A phenylalanine at the very start of the target's first helix stands out at this site, with both the framework and CDR3 of the starting nanobody gathered around its ring. The target is a signal recognition particle protein from Eubacteriales, possibly a single domain of it, and the rest of the site mixes lysines with nonpolar side chains on several helices. Every structure and binding effect here is a computational prediction, with no experimental measurement behind it.

Target sequence: MFERLGGNIQKKKLEKALEMLRNESPQELRRKLGQMDTQEILQKIDEFDPRKLNQMGISLDEIKSKVTERDFEKLVQVLGPDGAIIAQRLKSLLK

Starting nanobody (VHH): QVQLVESGGGLVQAGDSLRLACAASGIVFDNYDMGWFRQAPGKEREYIARIETDGDTAYYADSVKGRYTISRDNAKNTAYLQMNSLKPEDTANYYCAAELVNLLAVILGGTYYWGQGTQVTVSS

A model of the two together, with the target as the first chain:
């Protein structure tokens, strides 16, 4: 079990993750994101609990305030057919 | 297939230095924070060092601050732990870990990989 070192690391991870998504080419993002198993992702979406985020030091509201529609469009572009399904499910989660 | 392989452990005397390496394969290394843990016999696993994806920021447990330095070489898919001024209390099995950092992982919960560990024994 990972215990955290340092302060508000989840906020830094969100900022870095968005920076990567926004600034890198679709080709580079496919290389970096293509390691993720679609079935595992969909299962985690089904099991999503906002209280788990709060325990990690970040709120759903903070994520909603920083993630844009264009970010979801880029996920669809990068992940292909699975990306469209994943992005739709994530948008529903974050509403 | 994800693998994290630690190396560089061994038997040393108090006051010596060692450098551990963690070679990663099967991951896009630039997407992972890298960390080191240790577990001494009969004790709980201790998180001792972490380094962010770009190598610019590192964090340390108080027990190792000033003596240990974590680093990474993203071109070689390798993280390092430099251990100086070793004490018998540092005797432990040392584990490398990788934590995925991307938008999905931040929202949905982390993905982690662990190495097999490398033994460090410090004699007095």
């Amino acid at each position: 079990m990972f215990e955290r070192l340092g302060g508000n690391i989840q906020k830094k991870k969100l900022e870095k993750a968005l920076e990567m998504l926004r600034n890198e080419s679709p080709q580079e993002l496919r290389r970096k994101l293509g390691q993720m198993d679609t079935q595992e992702i969909l299962q985690k979406i089904d099991e999503f609990d906002p209280r788990k985020l709060n325990q990690m030091g970040i709120s759903l509201d903070e994520i909603k305030s920083k993630v844009t529609e264009r970010d979801f469009e880029k996920l669809v572009q990068v992940l292909g057919p699975d990306g469209a399904i994943i992005a739709q499910r994530l948008k529903s989660l974050l509403k | 297939q994800v693998q994290l392989v630690e190396s560089g452990g061994g038997l040393v005397q108090a006051g010596d230095s060692l450098r551990l390496a963690c070679a990663a394969s099967g991951i896009v290394f630039d997407n992972y924070d890298m960390g080191w843990f240790r577990q001494a016999p009969g004790k709980e696993r201790e998180y001792i060092a972490r380094i962010e994806t770009d190598g610019d920021t590192a964090y340390y447990a108080d027990s190792v601050k000033g003596r240990y330095t974590i680093s990474r070489d993203n071109a070689k898919n390798t993280a390092y732990l430099q251990m100086n001024s070793l004490k018998p209390e540092d005797t432990a099995n040392y584990y490398c870990a990788a934590e995925l950092v991307n938008l999905l992982a931040v929202i949905l919960g982390g993905t982690y990989y662990w190495g097999q560990g490398t033994q460090v024994t410090v004699s007095s």

Numbering is sequential along each chain and follows no antibody scheme. Each design is compared with the parent sequence, the best one up to that point.

## Design 1

What follows from changing Y to D at position 59, in CDR2?

Result: Predicted affinity is about the same, and the parent sequence stays. Binder Y59 rests against target L5 and I9 and hydrogen-bonds to target K12, whereas the short aspartate only grazes I9. The tyrosine's contacts appear dispensable here.

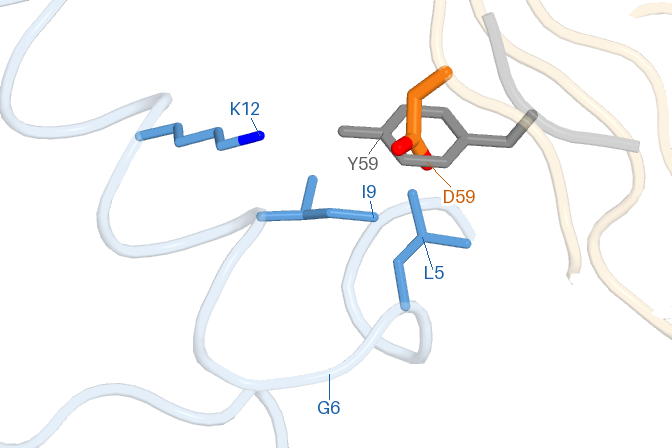
Y to D at position 59, with the old side chain in gray, the new one in orange, and target L5, G6, I9 and K12 in blue. These views use one predicted model apiece and draw its polar contacts as dashes; some don't hold up in repeat predictions, and the text doesn't count them.

## Design 2

How does CDR3 respond to I to L at position 107 and T to F at position 111?

Result: The pair is predicted to be harmless but brings no advantage, so it is not kept. Binder L107 still touches target I63 but loses L94. Binder F111 lies against target M36, E40 and K44, where threonine only brushed K44. The gain and loss may cancel, or both may matter little.

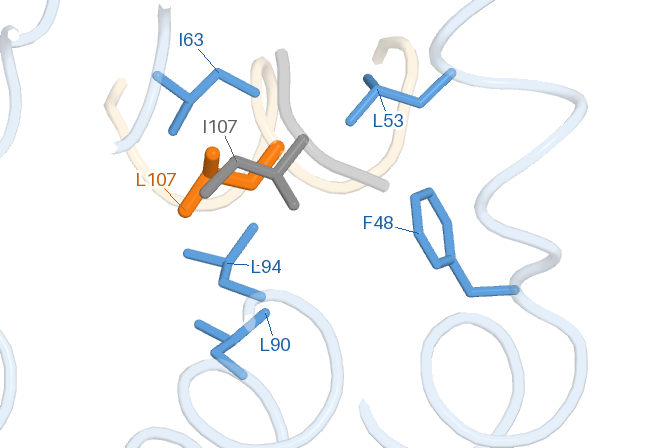
I to L at position 107, among target F48, L53, I63, L90 and L94.

## Design 3

What is the effect of G to N at position 26 in CDR1 with G to S at position 109 in CDR3?

Result: The design is predicted to bind far worse and is dropped. Binder G26 and G109 make only glancing contact with target Q35 and K44, respectively, and the altered nanobody cannot be placed reliably, so contacts offer no explanation. Glycine allows unusual backbone angles, which one of these loops may need.

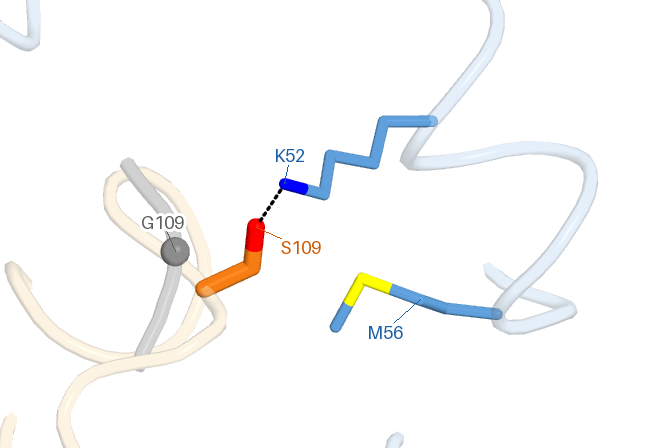
G to S at position 109, shown with target K52 and M56.

## Design 4

Does A to S at position 105, in CDR3, make a difference?

Result: Predicted affinity is higher, and S105 enters the parent sequence. The alanine just reaches target M36, while the serine has no consistent target partner in this model. Direct contacts do not account for the gain, although a small polar side chain might suit the loop's shape or exposure better.

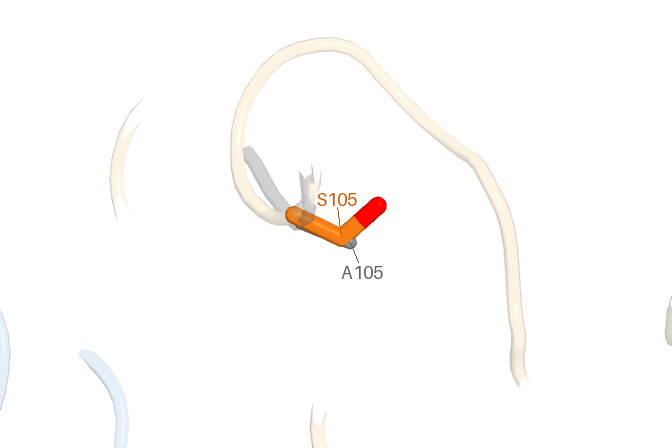
A to S at position 105, with no target residue near enough to be drawn.

## Design 5

What happens with L to Q at position 108, in CDR3?

Result: This substitution is strongly disfavored by the calculation and is discarded. Binder L108 nestles against target K44, I45 and L90, but with glutamine no dependable binding arrangement emerges. A polar amide probably fits poorly beside these hydrocarbon surfaces, which suggests that the leucine anchors the loop.

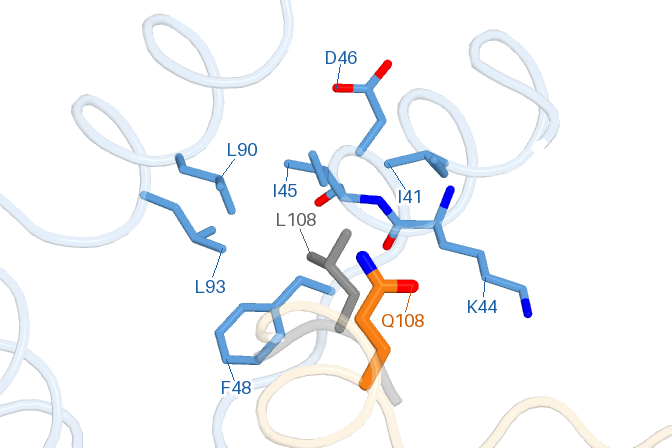
L to Q at position 108, near target I41, K44, I45, F48, L90 and L93.

## Design 6

How does the nanobody fare with R to K at position 50 in CDR2 and Y to N at position 113 in CDR3?

Result: The modelled interface deteriorates sharply, and neither substitution is kept. Binder K50 remains close to the like charge of target K13 while giving up arginine's packing against target I9. Binder N113 loses a faint contact with target Q35, which now hydrogen-bonds to binder Y32, and the backbone bond from binder G109 to target K44 disappears. Repulsion without compensating packing is a plausible cost, but either substitution could be responsible.

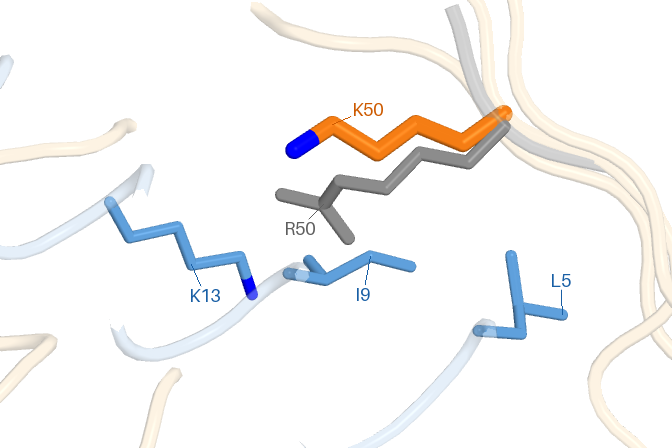
R to K at position 50, beside target L5, I9 and K13.

## Design 7

What comes of three CDR3 substitutions, E to D at position 99, L to I at position 103 and T to F at position 111?

Result: The combination is predicted to bind better, and all three carry forward. Binder D99 preserves the salt bridge to target K13, and binder I103 adds target L75 to its contact with L18. Binder F111 covers target M36, E40, I41 and K44, much more than threonine reached. Broader nonpolar packing may explain the gain, though F111 also appears in the neutral design 2 and no single substitution can be credited.

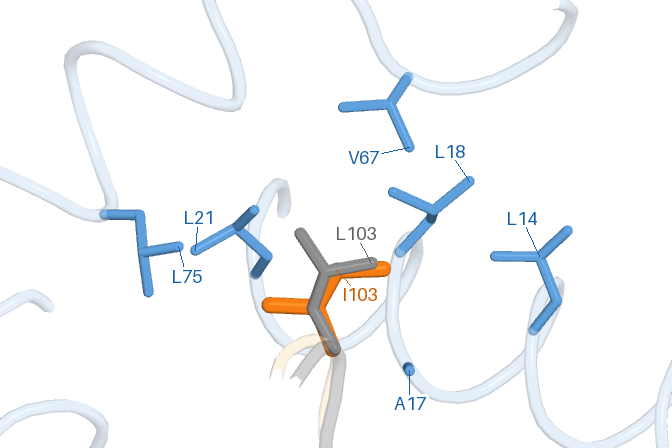
L to I at position 103, surrounded by target L14, A17, L18, L21, V67 and L75.

## Design 8

What do L to P at position 100 and Y to D at position 112, both in CDR3, do together?

Result: They are favored by the calculation and join the parent sequence. Binder position 100 trades packing against target M36 for a backbone hydrogen bond to target K13, while binder D112 touches target F2 as the tyrosine did. Binder L104 and I107 gain contacts with target I41 and I63, respectively. Proline may steady the loop in a useful shape, but its effect is not isolated.

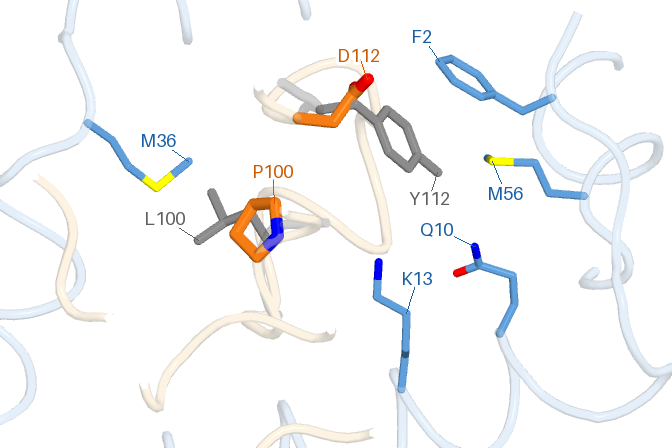
L to P at position 100 and Y to D at position 112, with target F2, Q10, K13, M36 and M56.

## Design 9

How does I to S at position 27 in CDR1 combine with G to N at position 110 in CDR3?

Result: Predicted affinity is lower, so the parent sequence stands. Binder S27 hydrogen-bonds to target R31 and Q35, where isoleucine hardly made contact. Binder N110 bonds to target Q10 and K13 in place of glycine's backbone bond to target K44. Packing is lost between binder L104 and target L79, and between binder W114 and target F2. The new polar bonds, which compete with water, may not repay those losses.

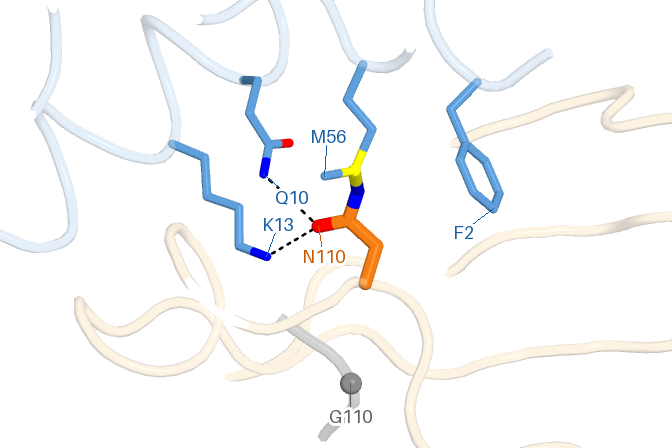
G to N at position 110, with the old binder laid onto the new pose, near target F2, Q10, K13 and M56.

## Design 10

What is the outcome of T to L at position 53 in CDR2, plus V to I at position 106 and D to E at position 112 in CDR3?

Result: The set is predicted to be very harmful and is rejected. Binder position 53 exchanges a hydrogen bond to target K16 for packing against M20, and binder I106 adds target I63 to K13 and L14. However, binder E112 and F37 both lose target F2, binder I103 loses target L18, and binder E52 loses its salt bridge to target K16. A loosened hold on F2 is one possible cause.

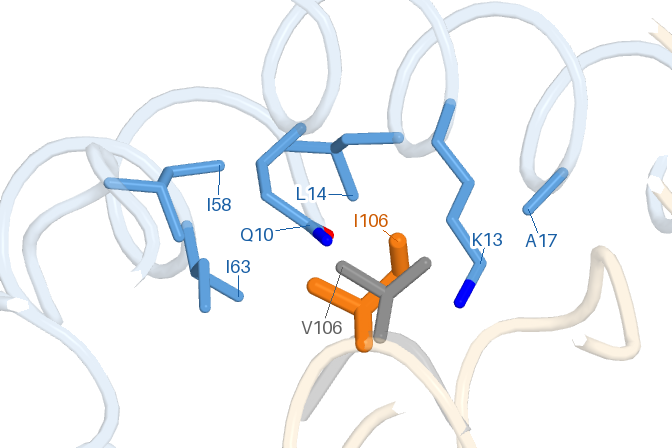
V to I at position 106, amid target Q10, K13, L14, A17, I58 and I63.

## Design 11

Where do V to L at position 101 and I to V at position 103, both in CDR3, leave the nanobody?

Result: The calculation shows no clear preference, and the parent sequence is retained. The longer binder L101 extends beyond target K13 to K16 and A17. The shorter binder V103 keeps target L18 and swaps L75 for A17. These positions seem to tolerate a modest redistribution of nonpolar bulk.

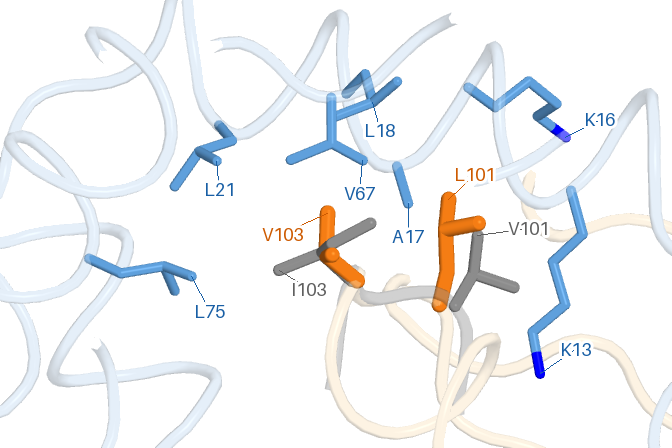
V to L at position 101 and I to V at position 103, facing target K13, K16, A17, L18 and L75.

## Design 12

What does F to L at position 111, in CDR3, do?

Result: Predicted binding is essentially unchanged, and F111 stays. Leucine maintains contact with target M36 and E40 but not I41 or K44, and binder G110 loses its backbone bond to target K44. An aromatic ring does not appear essential at this position.

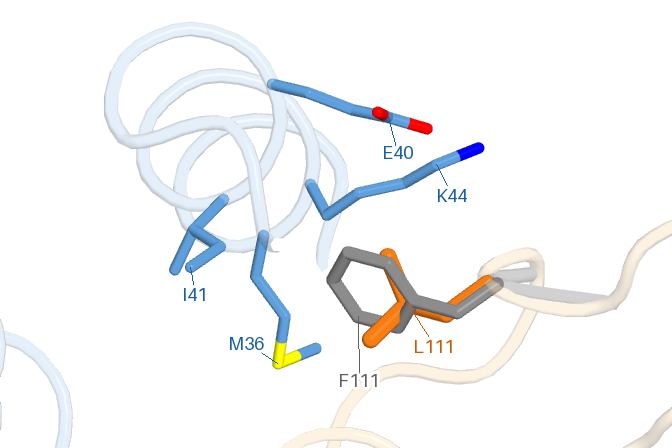
F to L at position 111, against target M36, E40, I41 and K44.

## Design 13

How do Y to F at position 59 in CDR2, with I to F at position 103 and L to V at position 104 in CDR3, affect the design?

Result: Predicted affinity is far lower, and none is carried forward. Binder F103 adds target L21, V67, D71 and F72 to its partners, while binder V104 trades target L79 for L75 and I86. Binder F59 loses target L5, binder I107 loses target I63, and binder F111 loses target M36. The large ring at 103 may displace the rest of the loop, although the other substitutions could contribute.

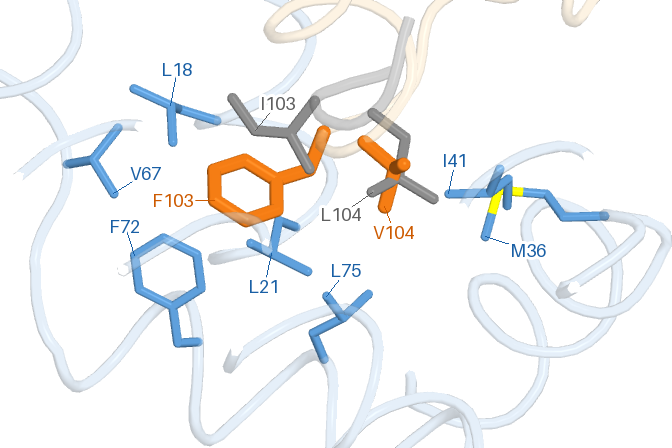
I to F at position 103 and L to V at position 104, with target L18, L21, M36, I41, V67, F72 and L75.

## Design 14

What follows from T to I at position 53 in CDR2 and L to F at position 104 in CDR3?

Result: The modelled interface improves, making this the parent sequence. Binder F104 keeps leucine's contacts with target M36, I41, L79 and L90 and also reaches L75 and I86, plausibly filling this nonpolar pocket more fully. Binder I53 lies against target K16 and M20, replacing a hydrogen bond to K16. Either substitution may supply the gain, which comes despite the loss of the salt bridge from binder E52 to target K16.

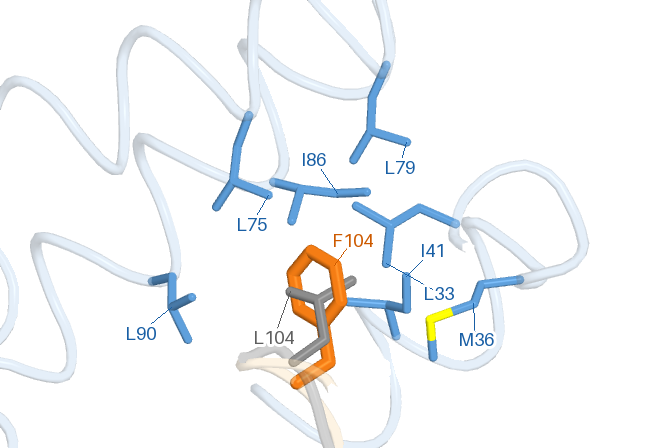
L to F at position 104, among target L33, M36, I41, L75, L79, I86 and L90.

## Design 15

What happens when CDR3 takes A to Y at position 98 and D to E at position 99?

Result: The nanobody is predicted to bind much worse, and both substitutions are set aside. Binder A98 skims target F2, but tyrosine finds no stable partner. Binder E99 keeps the salt bridge to target K13 without aspartate's packing against target F2, and binder P100 and S105 lose their hydrogen bonds to K13. Earlier parent sequences accommodate glutamate, so the bulky tyrosine may be at fault, or the altered loop may now need the shorter acid.

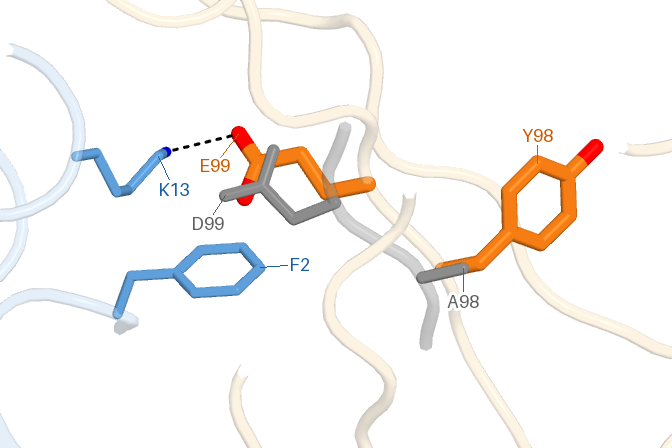
A to Y at position 98 and D to E at position 99, next to target F2 and K13.

## Design 16

What is the effect of N to E at position 31 in CDR1, R to Q at position 50 in CDR2 and G to Q at position 109 in CDR3?

Result: The calculation heavily disfavors this design, leaving the parent sequence in place. Binder E31 still touches target K32 and gains a salt bridge to target R31, but approaches the like charge of target E28. Binder Q50 avoids the repulsion from target K13 yet scarcely reaches I9, and binder Q109 meets target M56. The nanobody shifts on the target, and binder F37 loses target F2. The loss may reflect this overall displacement.

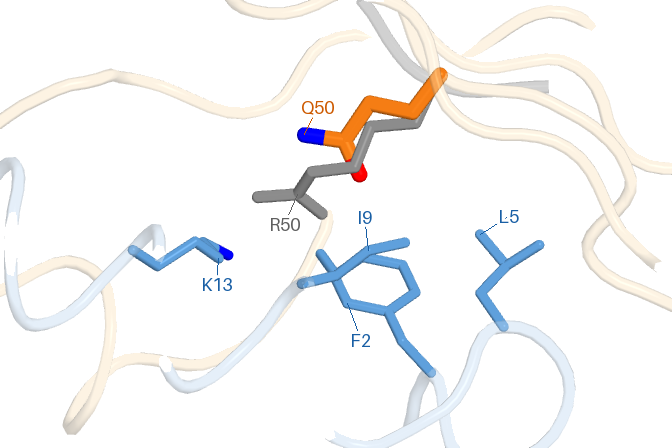
R to Q at position 50, alongside target F2, L5, I9 and K13.

## The resulting nanobody

Design 14 is the best overall, with a confidently modelled interface and far higher predicted affinity than the start. Its substituted residues are I53, D99, P100, I103, F104, S105, F111 and D112.

Final sequence: QVQLVESGGGLVQAGDSLRLACAASGIVFDNYDMGWFRQAPGKEREYIARIEIDGDTAYYADSVKGRYTISRDNAKNTAYLQMNSLKPEDTANYYCAADPVNIFSVILGGFDYWGQGTQVTVSS

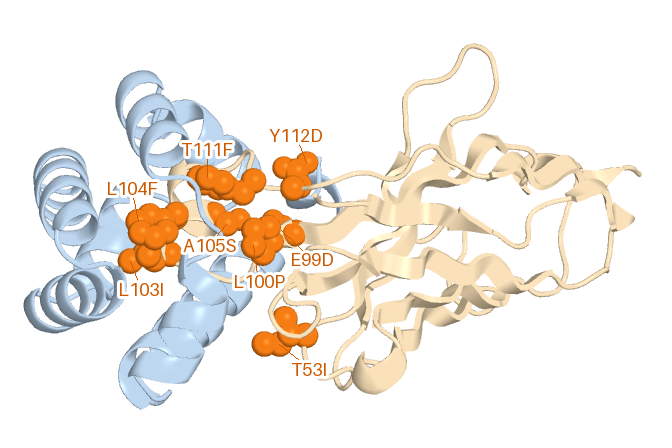
The whole final complex, with the target in pale blue, the binder in pale orange and side chains that differ from the start as orange spheres.

The predictions favor a hydrophobic CDR3 spread across the target's helices. Binder F104 sits among target M36, I41, L75, L79, I86 and L90, flanked by aliphatic side chains at binder positions 103, 106, 107 and 108. The evidence is most direct for leucine over glutamine at 108 and serine over alanine at 105. At 111, phenylalanine and leucine serve about equally.

The favored design also surrounds target K13 with polar partners: the short acid D99, the backbone of P100 and S105 of the binder. Target F2 stays enclosed by binder F37, Y47, A97, D99 and D112, while binder R50 contacts target I9 and binder I53 contacts target K16 and M20.

The predictions argue against a polar amide at binder position 108. Less certainly, because the substitutions come in combinations, they argue against replacing binder R50, G109 or G110, placing large rings at 98 or 103, or gaining new contacts at the cost of the packing around target F2.